# Fitting a nanobody to a lumazine-binding protein

This site on a lumazine-binding protein from Pseudomonadota poses a mixed chemical problem. A helix exposes small alanine and glycine residues among polar side chains, while neighboring strands present leucines, charges and backbone groups. A binder must cover the nonpolar surface without stranding the polar atoms. All structures and binding effects here are computational predictions rather than laboratory measurements.

Target: MTQTQAVTALIDDYFNLAYEPKSRDFDTIFHPSCLIQWVDEGQLRTLSSQEYAALINGRQSPRSTGAPRDEAILSMAHVSDGLSTATVRVRIGNKLFNDHFVMHKIEGSWLIATKASAVVRTFD

Starting nanobody: QVQLVESGGGLVQAGGSLRLSCAASGFTVSKYLIAWYRQAPGKEREWVAAIFSTDDSTKYADSVKGRFTISRDNAKNTVYLQMNSLKPEDTAVYYCYVYLGKSYWGQGTQVTVSA

Backbone model:
């Protein structure tokens, strides 16, 4: 499996997790030390991996509400054989996000170690 | 073992107030995101409020902003939901929630707001 194929598979697992948390194991996608960040009302918000898992697993999933999917990999870069970055588009409910990922290969597995997100569109 | 026990629910007239408590055991509340959810009859469970462990910030559903306040007492290992200006639409079973490798829910406490 190429690095592109492995990183694409990780991102696809994330898309499925975001759409239906029951479909994937959070800990196979996000490293325990992962930080999740976005700007809310002019301030940087930072979540731990545990806090993000709690939000994803506690909320009404997009699948359960019948929300449409809109997902794409917008760019990908391989910084080394064990480090890649990507920017993706993902719809969660009525919001469309651009997410930027930093992903590391750790003990043979690729995991997300940073997620930075921005809302780029809100639907009615 | 991880356990959450809600209390403080009851019957109250519209415009009134209640304070819910979520007593936790088996983990330290200040180290994890703690959330309140509610489920009204015939509806799906919905998120109400959360208190974050990383910075103690709080976040609320739009329907309760300005009326409800989540807080934490670390010495008592307890999270509170102060509910003011209650409306009949707030009638629900209220649940405390934490994620520790899996989801843990309390048994719930009934809040009934009469017109």
């Amino acid at each position: 499996m190429t690095q592109t194929q492995a990183v694409t598979a990780l991102i696809d697992d994330y898309f499925n997790l975001a759409y239906e948390p029951k479909s994937r194991d959070f800990d196979t996608i996000f490293h325990p030390s992962c930080l999740i960040q976005w700007v809310d009302e002019g301030q940087l918000r930072t979540l731990s991996s545990q806090e993000y898992a709690a939000l994803i697993n506690g909320r009404q999933s997009p699948r359960s509400t019948g929300a449409p999917r809109d997902e794409a990999i917008l760019s990908m870069a391989h910084v080394s054989d064990g480090l890649s970055t990507a920017t993706v588009r993902v719809r969660i409910g009525n919001k469309l996000f651009n997410d930027h990922f930093v992903m590391h290969k750790i003990e043979g597995s690729w995991l997300i170690a940073t997620k930075a997100s921005a809302v780029v569109r809100t639907f009615d | 073992q991880v356990q959450l026990v809600e209390s403080g629910g009851g019957l109250v007239q519209a415009g009134g107030s209640l304070r819910l408590s979520c007593a936790a055991s088996g983990f330290t509340v200040s180290k994890y995101l703690i959330a309140w959810y509610r489920q009204a009859p015939g509806k799906e469970r919905e998120w109400v409020a959360a208190i974050f462990s990383t910075d103690d910030s709080t976040k609320y559903a739009d329907s309760v902003k300005g009326r409800f306040t989540i807080s934490r007492d670390n010495a008592k290992n307890t999270v509170y939901l102060q509910m003011n200006s209650l409306k009949p639409e707030d009638t629900a079973v209220y649940y405390c929630y934490v994620y520790l490798g899996k989801s843990y829910w309390g048994q719930g406490t009934q809040v009934t707001v009469s017109a």

Numbering is sequential along each chain, not an antibody scheme. Mutations are always in the nanobody, and each trial is compared with the baseline, the best design so far.

## Trial 1: Y32I and L33N

With Y to I at position 32 and L to N at 33, predicted affinity falls sharply. In the baseline's CDR1, Y32 rests against target Q50, and L33 against target E51, A54 and L55. The variant has no reliable pose, perhaps because asparagine suits that largely nonpolar patch poorly.

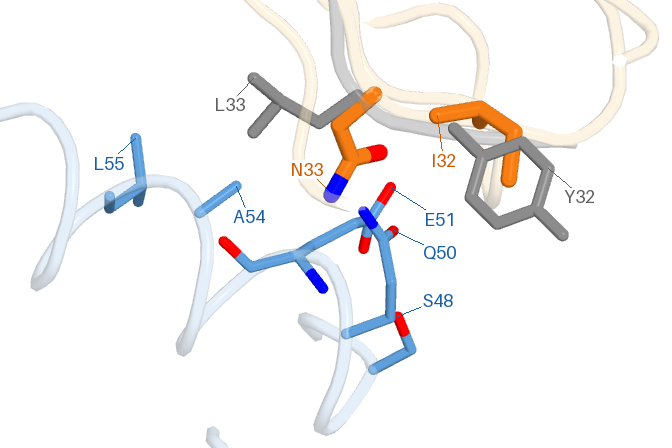
L33N and Y32I are overlaid on the baseline pose near target Q50, E51, A54 and L55, with old side chains gray, new ones orange and target residues blue. Dashes in these pictures mark polar contacts in a single prediction; the text goes by what most predictions agree on, which may be fewer bonds.

## Trial 2: K31H, S57T, Y97E and Y99T

Changing K to H at position 31, S to T at 57, Y to E at 97 and Y to T at 99 is computed to be strongly unfavorable. The baseline's CDR3 tyrosines cover target A53, A54, N57 and G58. Removing their rings may contribute to the uncertain docking, though no mutation is isolated.

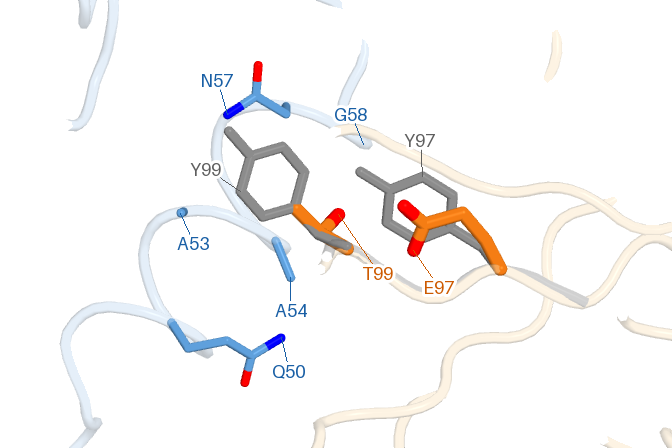
Y99T and Y97E are overlaid on the baseline pose near target A53, A54, N57 and G58.

## Trial 3: S30E

S to E at position 30 leaves predicted affinity essentially unchanged. Neither side chain keeps contact with the target, so the added charge has no evident partner.

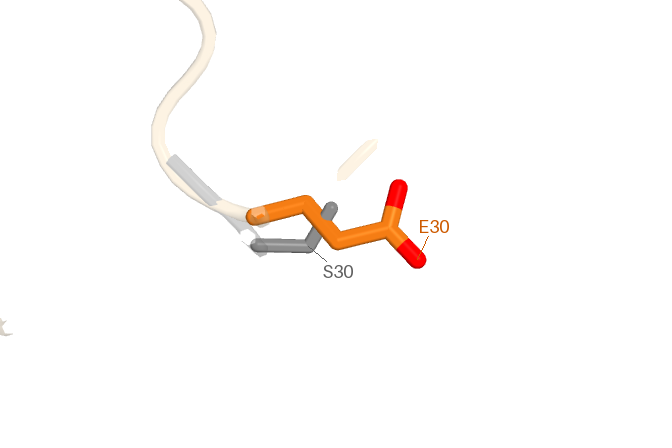
S30E is shown with no target residue close enough to draw.

## Trial 4: Y32S, L33F, F52I and S57H

The combination of Y to S at position 32, L to F at 33, F to I at 52 and S to H at 57 underperforms badly in silico. Baseline L33 and CDR2's F52 flank target E51, with F52 also reaching target L47. Reshaping both may spoil the fit, but the variant's placement is too uncertain to tell.

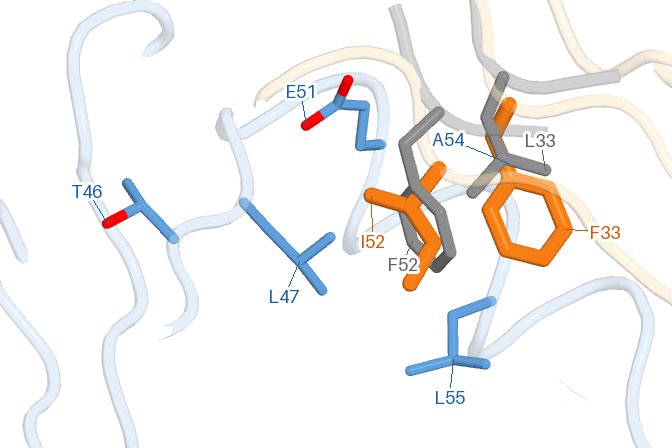
L33F and F52I are shown near target L47, E51, A54 and L55.

## Trial 5: L33R

After L to R at position 33, predicted binding is much weaker, and no dependable pose emerges. Arginine might pair with target E51, but leucine also covers target A54 and L55, which probably favor a compact hydrocarbon.

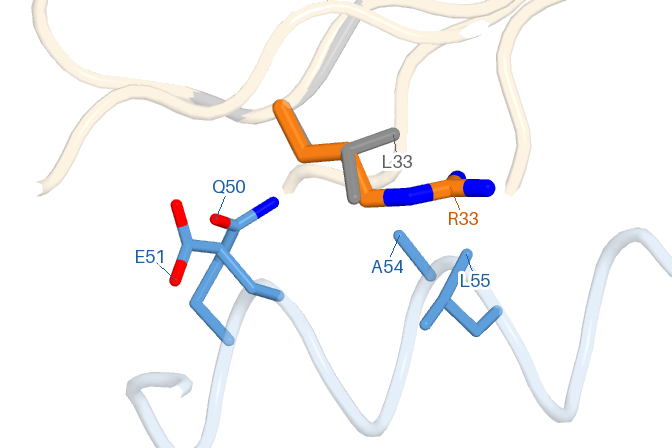
L33R is overlaid on the baseline pose near target E51, A54 and L55.

## Trial 6: S57T

S to T at position 57 is far inferior by the score. The baseline serine, in CDR2, hydrogen-bonds to target R45. Threonine retains a hydroxyl, yet the pose becomes unreliable. Branching next to the backbone may be awkward here; the contacts do not settle it.

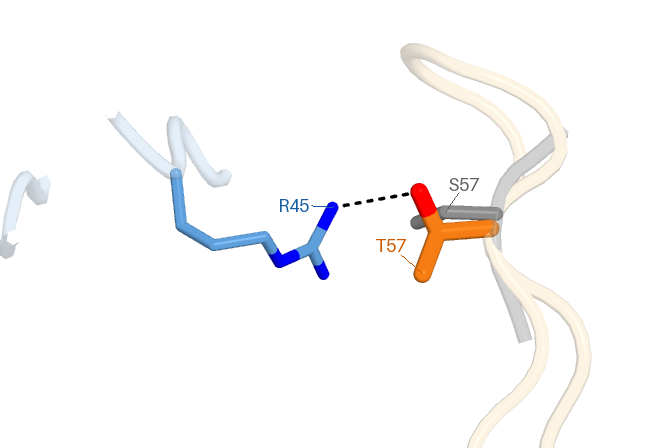
S57T is shown beside target R45.

## Trial 7: Y99L

Predicted affinity drops steeply with Y to L at position 99. The tyrosine lies across target A53, A54 and N57, and its backbone hydrogen-bonds to target Q50. Leucine yields no convincing pose, suggesting that this stretch of helix needs a broad, flat ring.

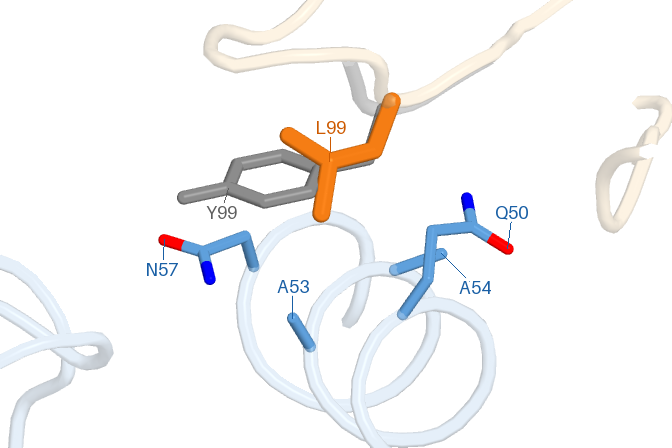
Y99L is overlaid on the baseline pose near target Q50, A53, A54 and N57.

## Trial 8: Y99W and G101K

With Y to W at position 99 and G to K at 101, predicted binding is stronger. W99 still covers target A53, A54 and N57, although its backbone bond to target Q50 disappears, as does framework Y37's bond to target G58. K101 just grazes target D27. The larger ring or the added charge could be responsible, and both enter the baseline.

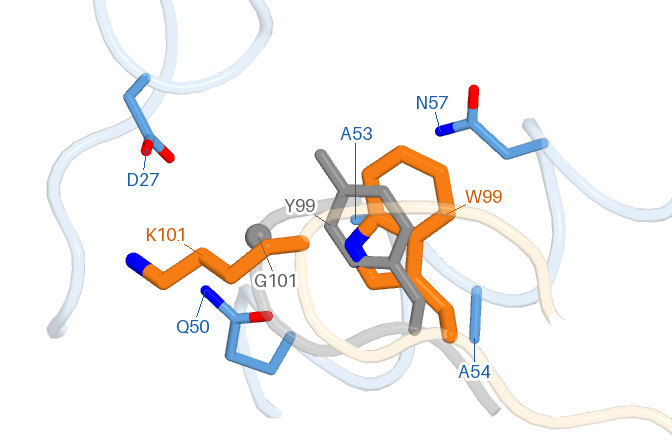
Y99W and G101K are shown with target D27, A53, A54 and N57.

## Trial 9: D56N

D to N at position 56 outperforms the baseline in silico and is carried forward. Neither residue steadily touches the target, but nearby nanobody T54 gains packing against target T46 and L47 and a hydrogen bond to the target's S48 backbone. Removing the charge may let CDR2 settle against the strand.

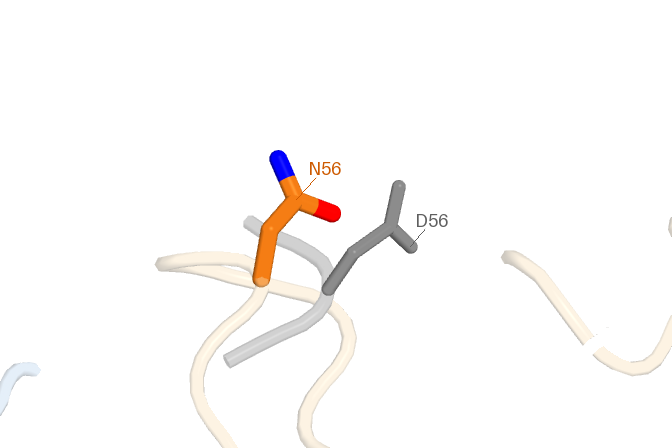
D56N is shown with no target residue within drawing range.

## Trial 10: L33H and T54S

Pairing L to H at position 33 with T to S at 54 is computed to be highly unfavorable. H33 keeps leucine's neighbors and adds a backbone bond to target Q50. S54 still bonds to target E51 but loses target T46, L47 and S48, while nanobody D55 loses its bond to the target's T46 backbone. Threonine's methyl group may help seat the loop, though the more polar histidine could also be costly.

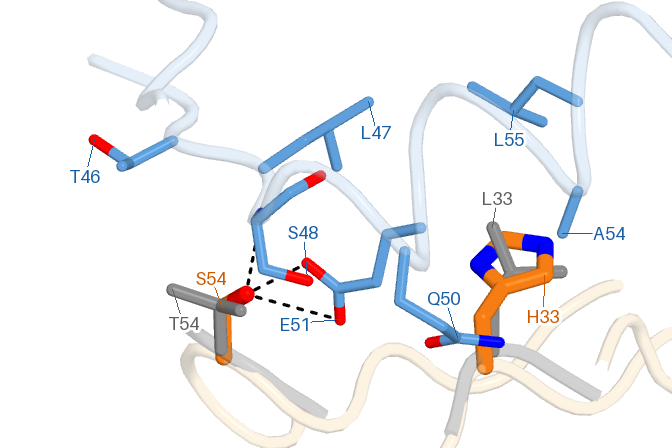
L33H and T54S are shown with target T46, L47, S48, E51 and L55.

## Trial 11: K31R, L33I, S53L and Y97S

Predicted affinity falls a long way with K to R at position 31, L to I at 33, S to L at 53 and Y to S at 97. No trustworthy pose remains. The mutations remove the S53 hydroxyl that bonds to target E51 and the Y97 ring over target A54 and G58, so several causes are plausible.

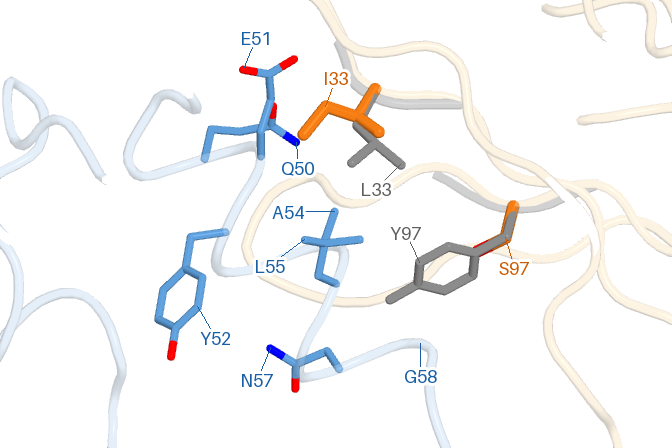
L33I and Y97S are overlaid on the baseline pose near target E51, A54, L55 and G58.

## Trial 12: S57W and T58E

S to W at position 57 with T to E at 58 is about level by the score. W57 trades serine's hydrogen bond for packing against target W38 and R45, while E58 makes no lasting contact. Target R45 gains a salt bridge with nanobody D55 and loses contact with nanobody F52 and K59. These changes may cancel, and bulk alone seems an unlikely explanation for threonine's result at 57.

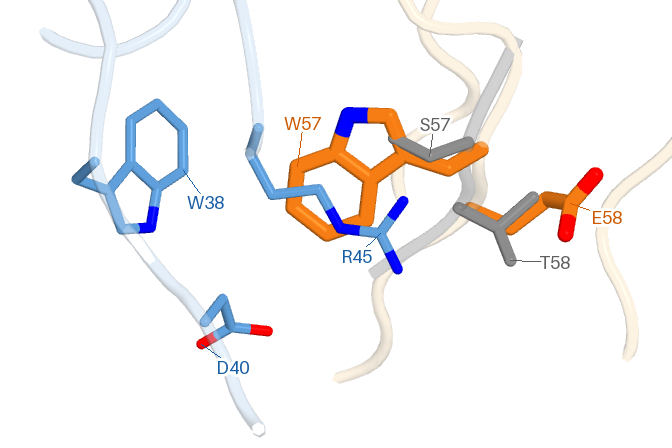
S57W and T58E are shown with target W38, D40 and R45.

## Trial 13: Y32Q, F52Q, W99N and S103Q

Predicted binding is far weaker with Y to Q at position 32, F to Q at 52, W to N at 99 and S to Q at 103. The docking is unresolved. Amides probably cannot replace the aromatic surfaces, including F52's against target R45, L47, E51 and L55.

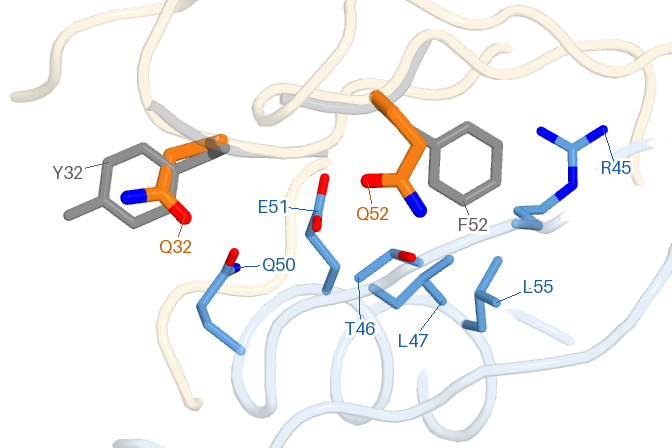
F52Q and Y32Q are overlaid on the baseline pose near target R45, L47, Q50, E51 and L55.

## Trial 14: S53Y

S to Y at position 53 is computed to be roughly neutral. Tyrosine keeps the backbone bond to target E51 and exchanges serine's side-chain bond for packing there and a bond to target S48. Nanobody F52 loses contact with target R45. The trade appears even.

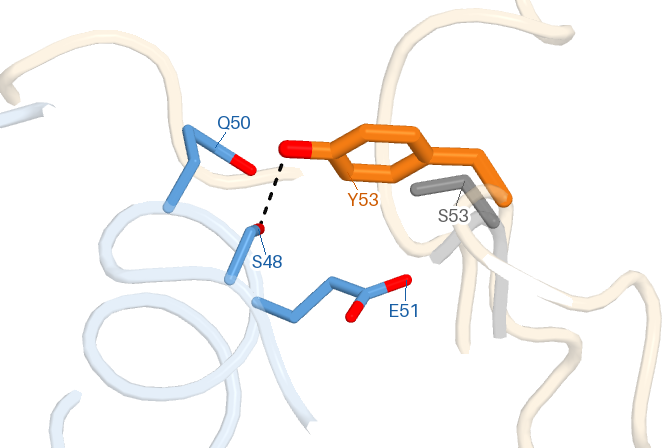
S53Y is shown with target S48, Q50 and E51.

## Trial 15: T54Y and T58Y

T to Y at positions 54 and 58 matches the baseline in silico. Y54 packs against target L35, T46 and S48, retaining only its backbone bond to target E51. The Y58 backbone bonds to target R45. These new contacts may offset threonine's lost hydrogen bonds.

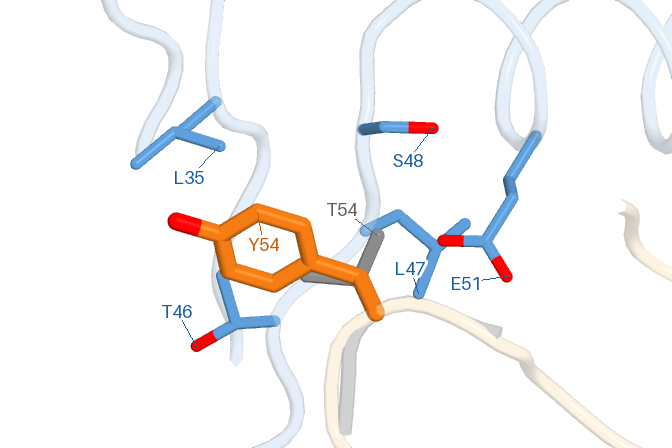
T54Y is shown with target L35, T46, L47, S48 and E51.

## Trial 16: Y97F

Predicted affinity falls with Y to F at position 97. The ring still covers target A54 and G58, but the hydrogen bond to that glycine's backbone is gone. Since only a hydroxyl is removed, that bond is the likely difference.

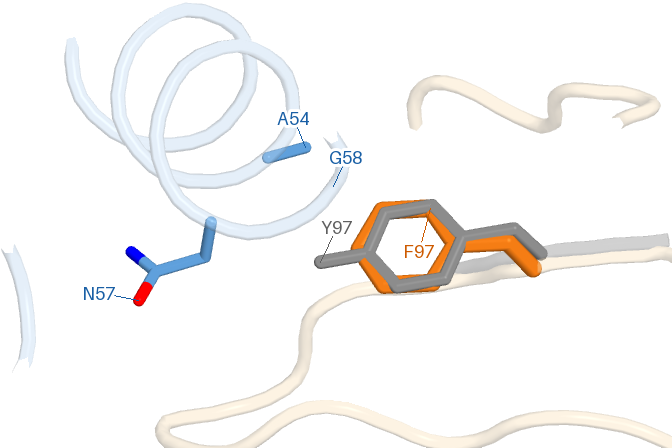
Y97F is shown with target A54, N57 and G58.

## Trial 17: K31D, Y32H, S57G and L100I

With K to D at position 31, Y to H at 32, S to G at 57 and L to I at 100, predicted affinity rises. D31 and I100 stay off the target, H32 gives up target Q50, and G57 only brushes target R45. That arginine gains a salt bridge with nanobody D55 and parts from the like-charged nanobody K59, while F52 loses contact with target E51. Better charge pairing may help, but trial 12 shows similar changes without a gain. All four mutations are kept, with none individually credited.

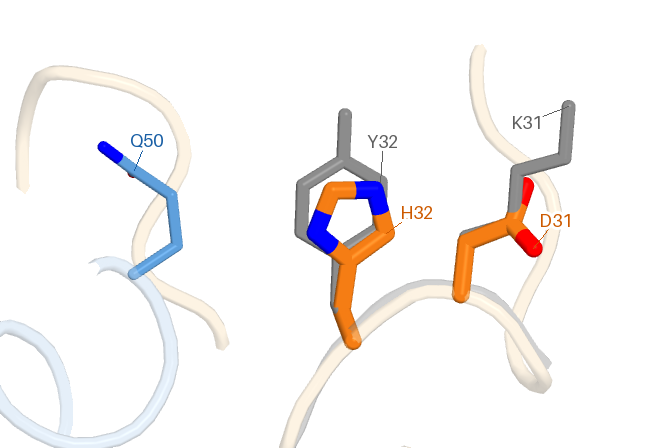
Y32H and K31D are shown near target Q50.

## What this target wants

The best design combines K31D, Y32H, D56N, S57G, Y99W, L100I and G101K. Its predicted binding is much stronger than the starting nanobody's, and its interface is modelled with confidence.

Final nanobody: QVQLVESGGGLVQAGGSLRLSCAASGFTVSDHLIAWYRQAPGKEREWVAAIFSTDNGTKYADSVKGRFTISRDNAKNTVYLQMNSLKPEDTAVYYCYVWIKKSYWGQGTQVTVSA

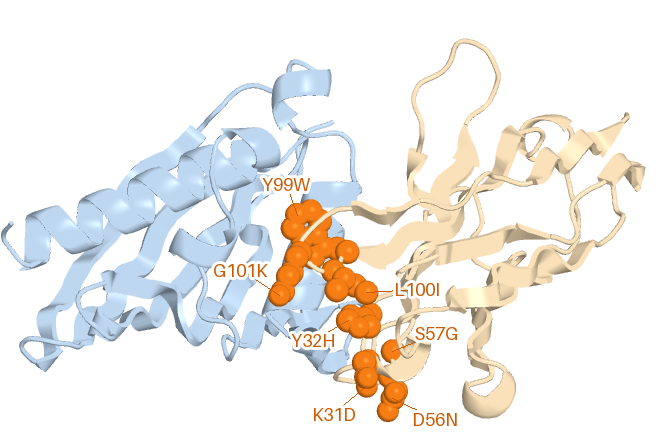
The final complex shows the target in pale blue, the binder in pale orange and side chains that differ from the start as orange spheres.

Over the target helix, the predictions favor leucine at nanobody position 33, a tyrosine at 97 whose hydroxyl reaches the backbone of target G58, and a large aromatic at 99. Framework Y37 also covers target G58.

Along the strand, they favor keeping the nanobody's F52 against target R45 and L47, S53 and T54 bonded to target E51, and neutral asparagine at 56. Tyrosine is tolerated at 53 or 54, and glycine at 57. In the final model, nanobody D55, K59 and K65 form salt bridges with target R45, D40 and E41, respectively.

The predictions argue against arginine at 33, threonine at 57, phenylalanine at 97 and leucine at 99. Even a conservative mutation can be costly when shape or a single hydroxyl is at stake.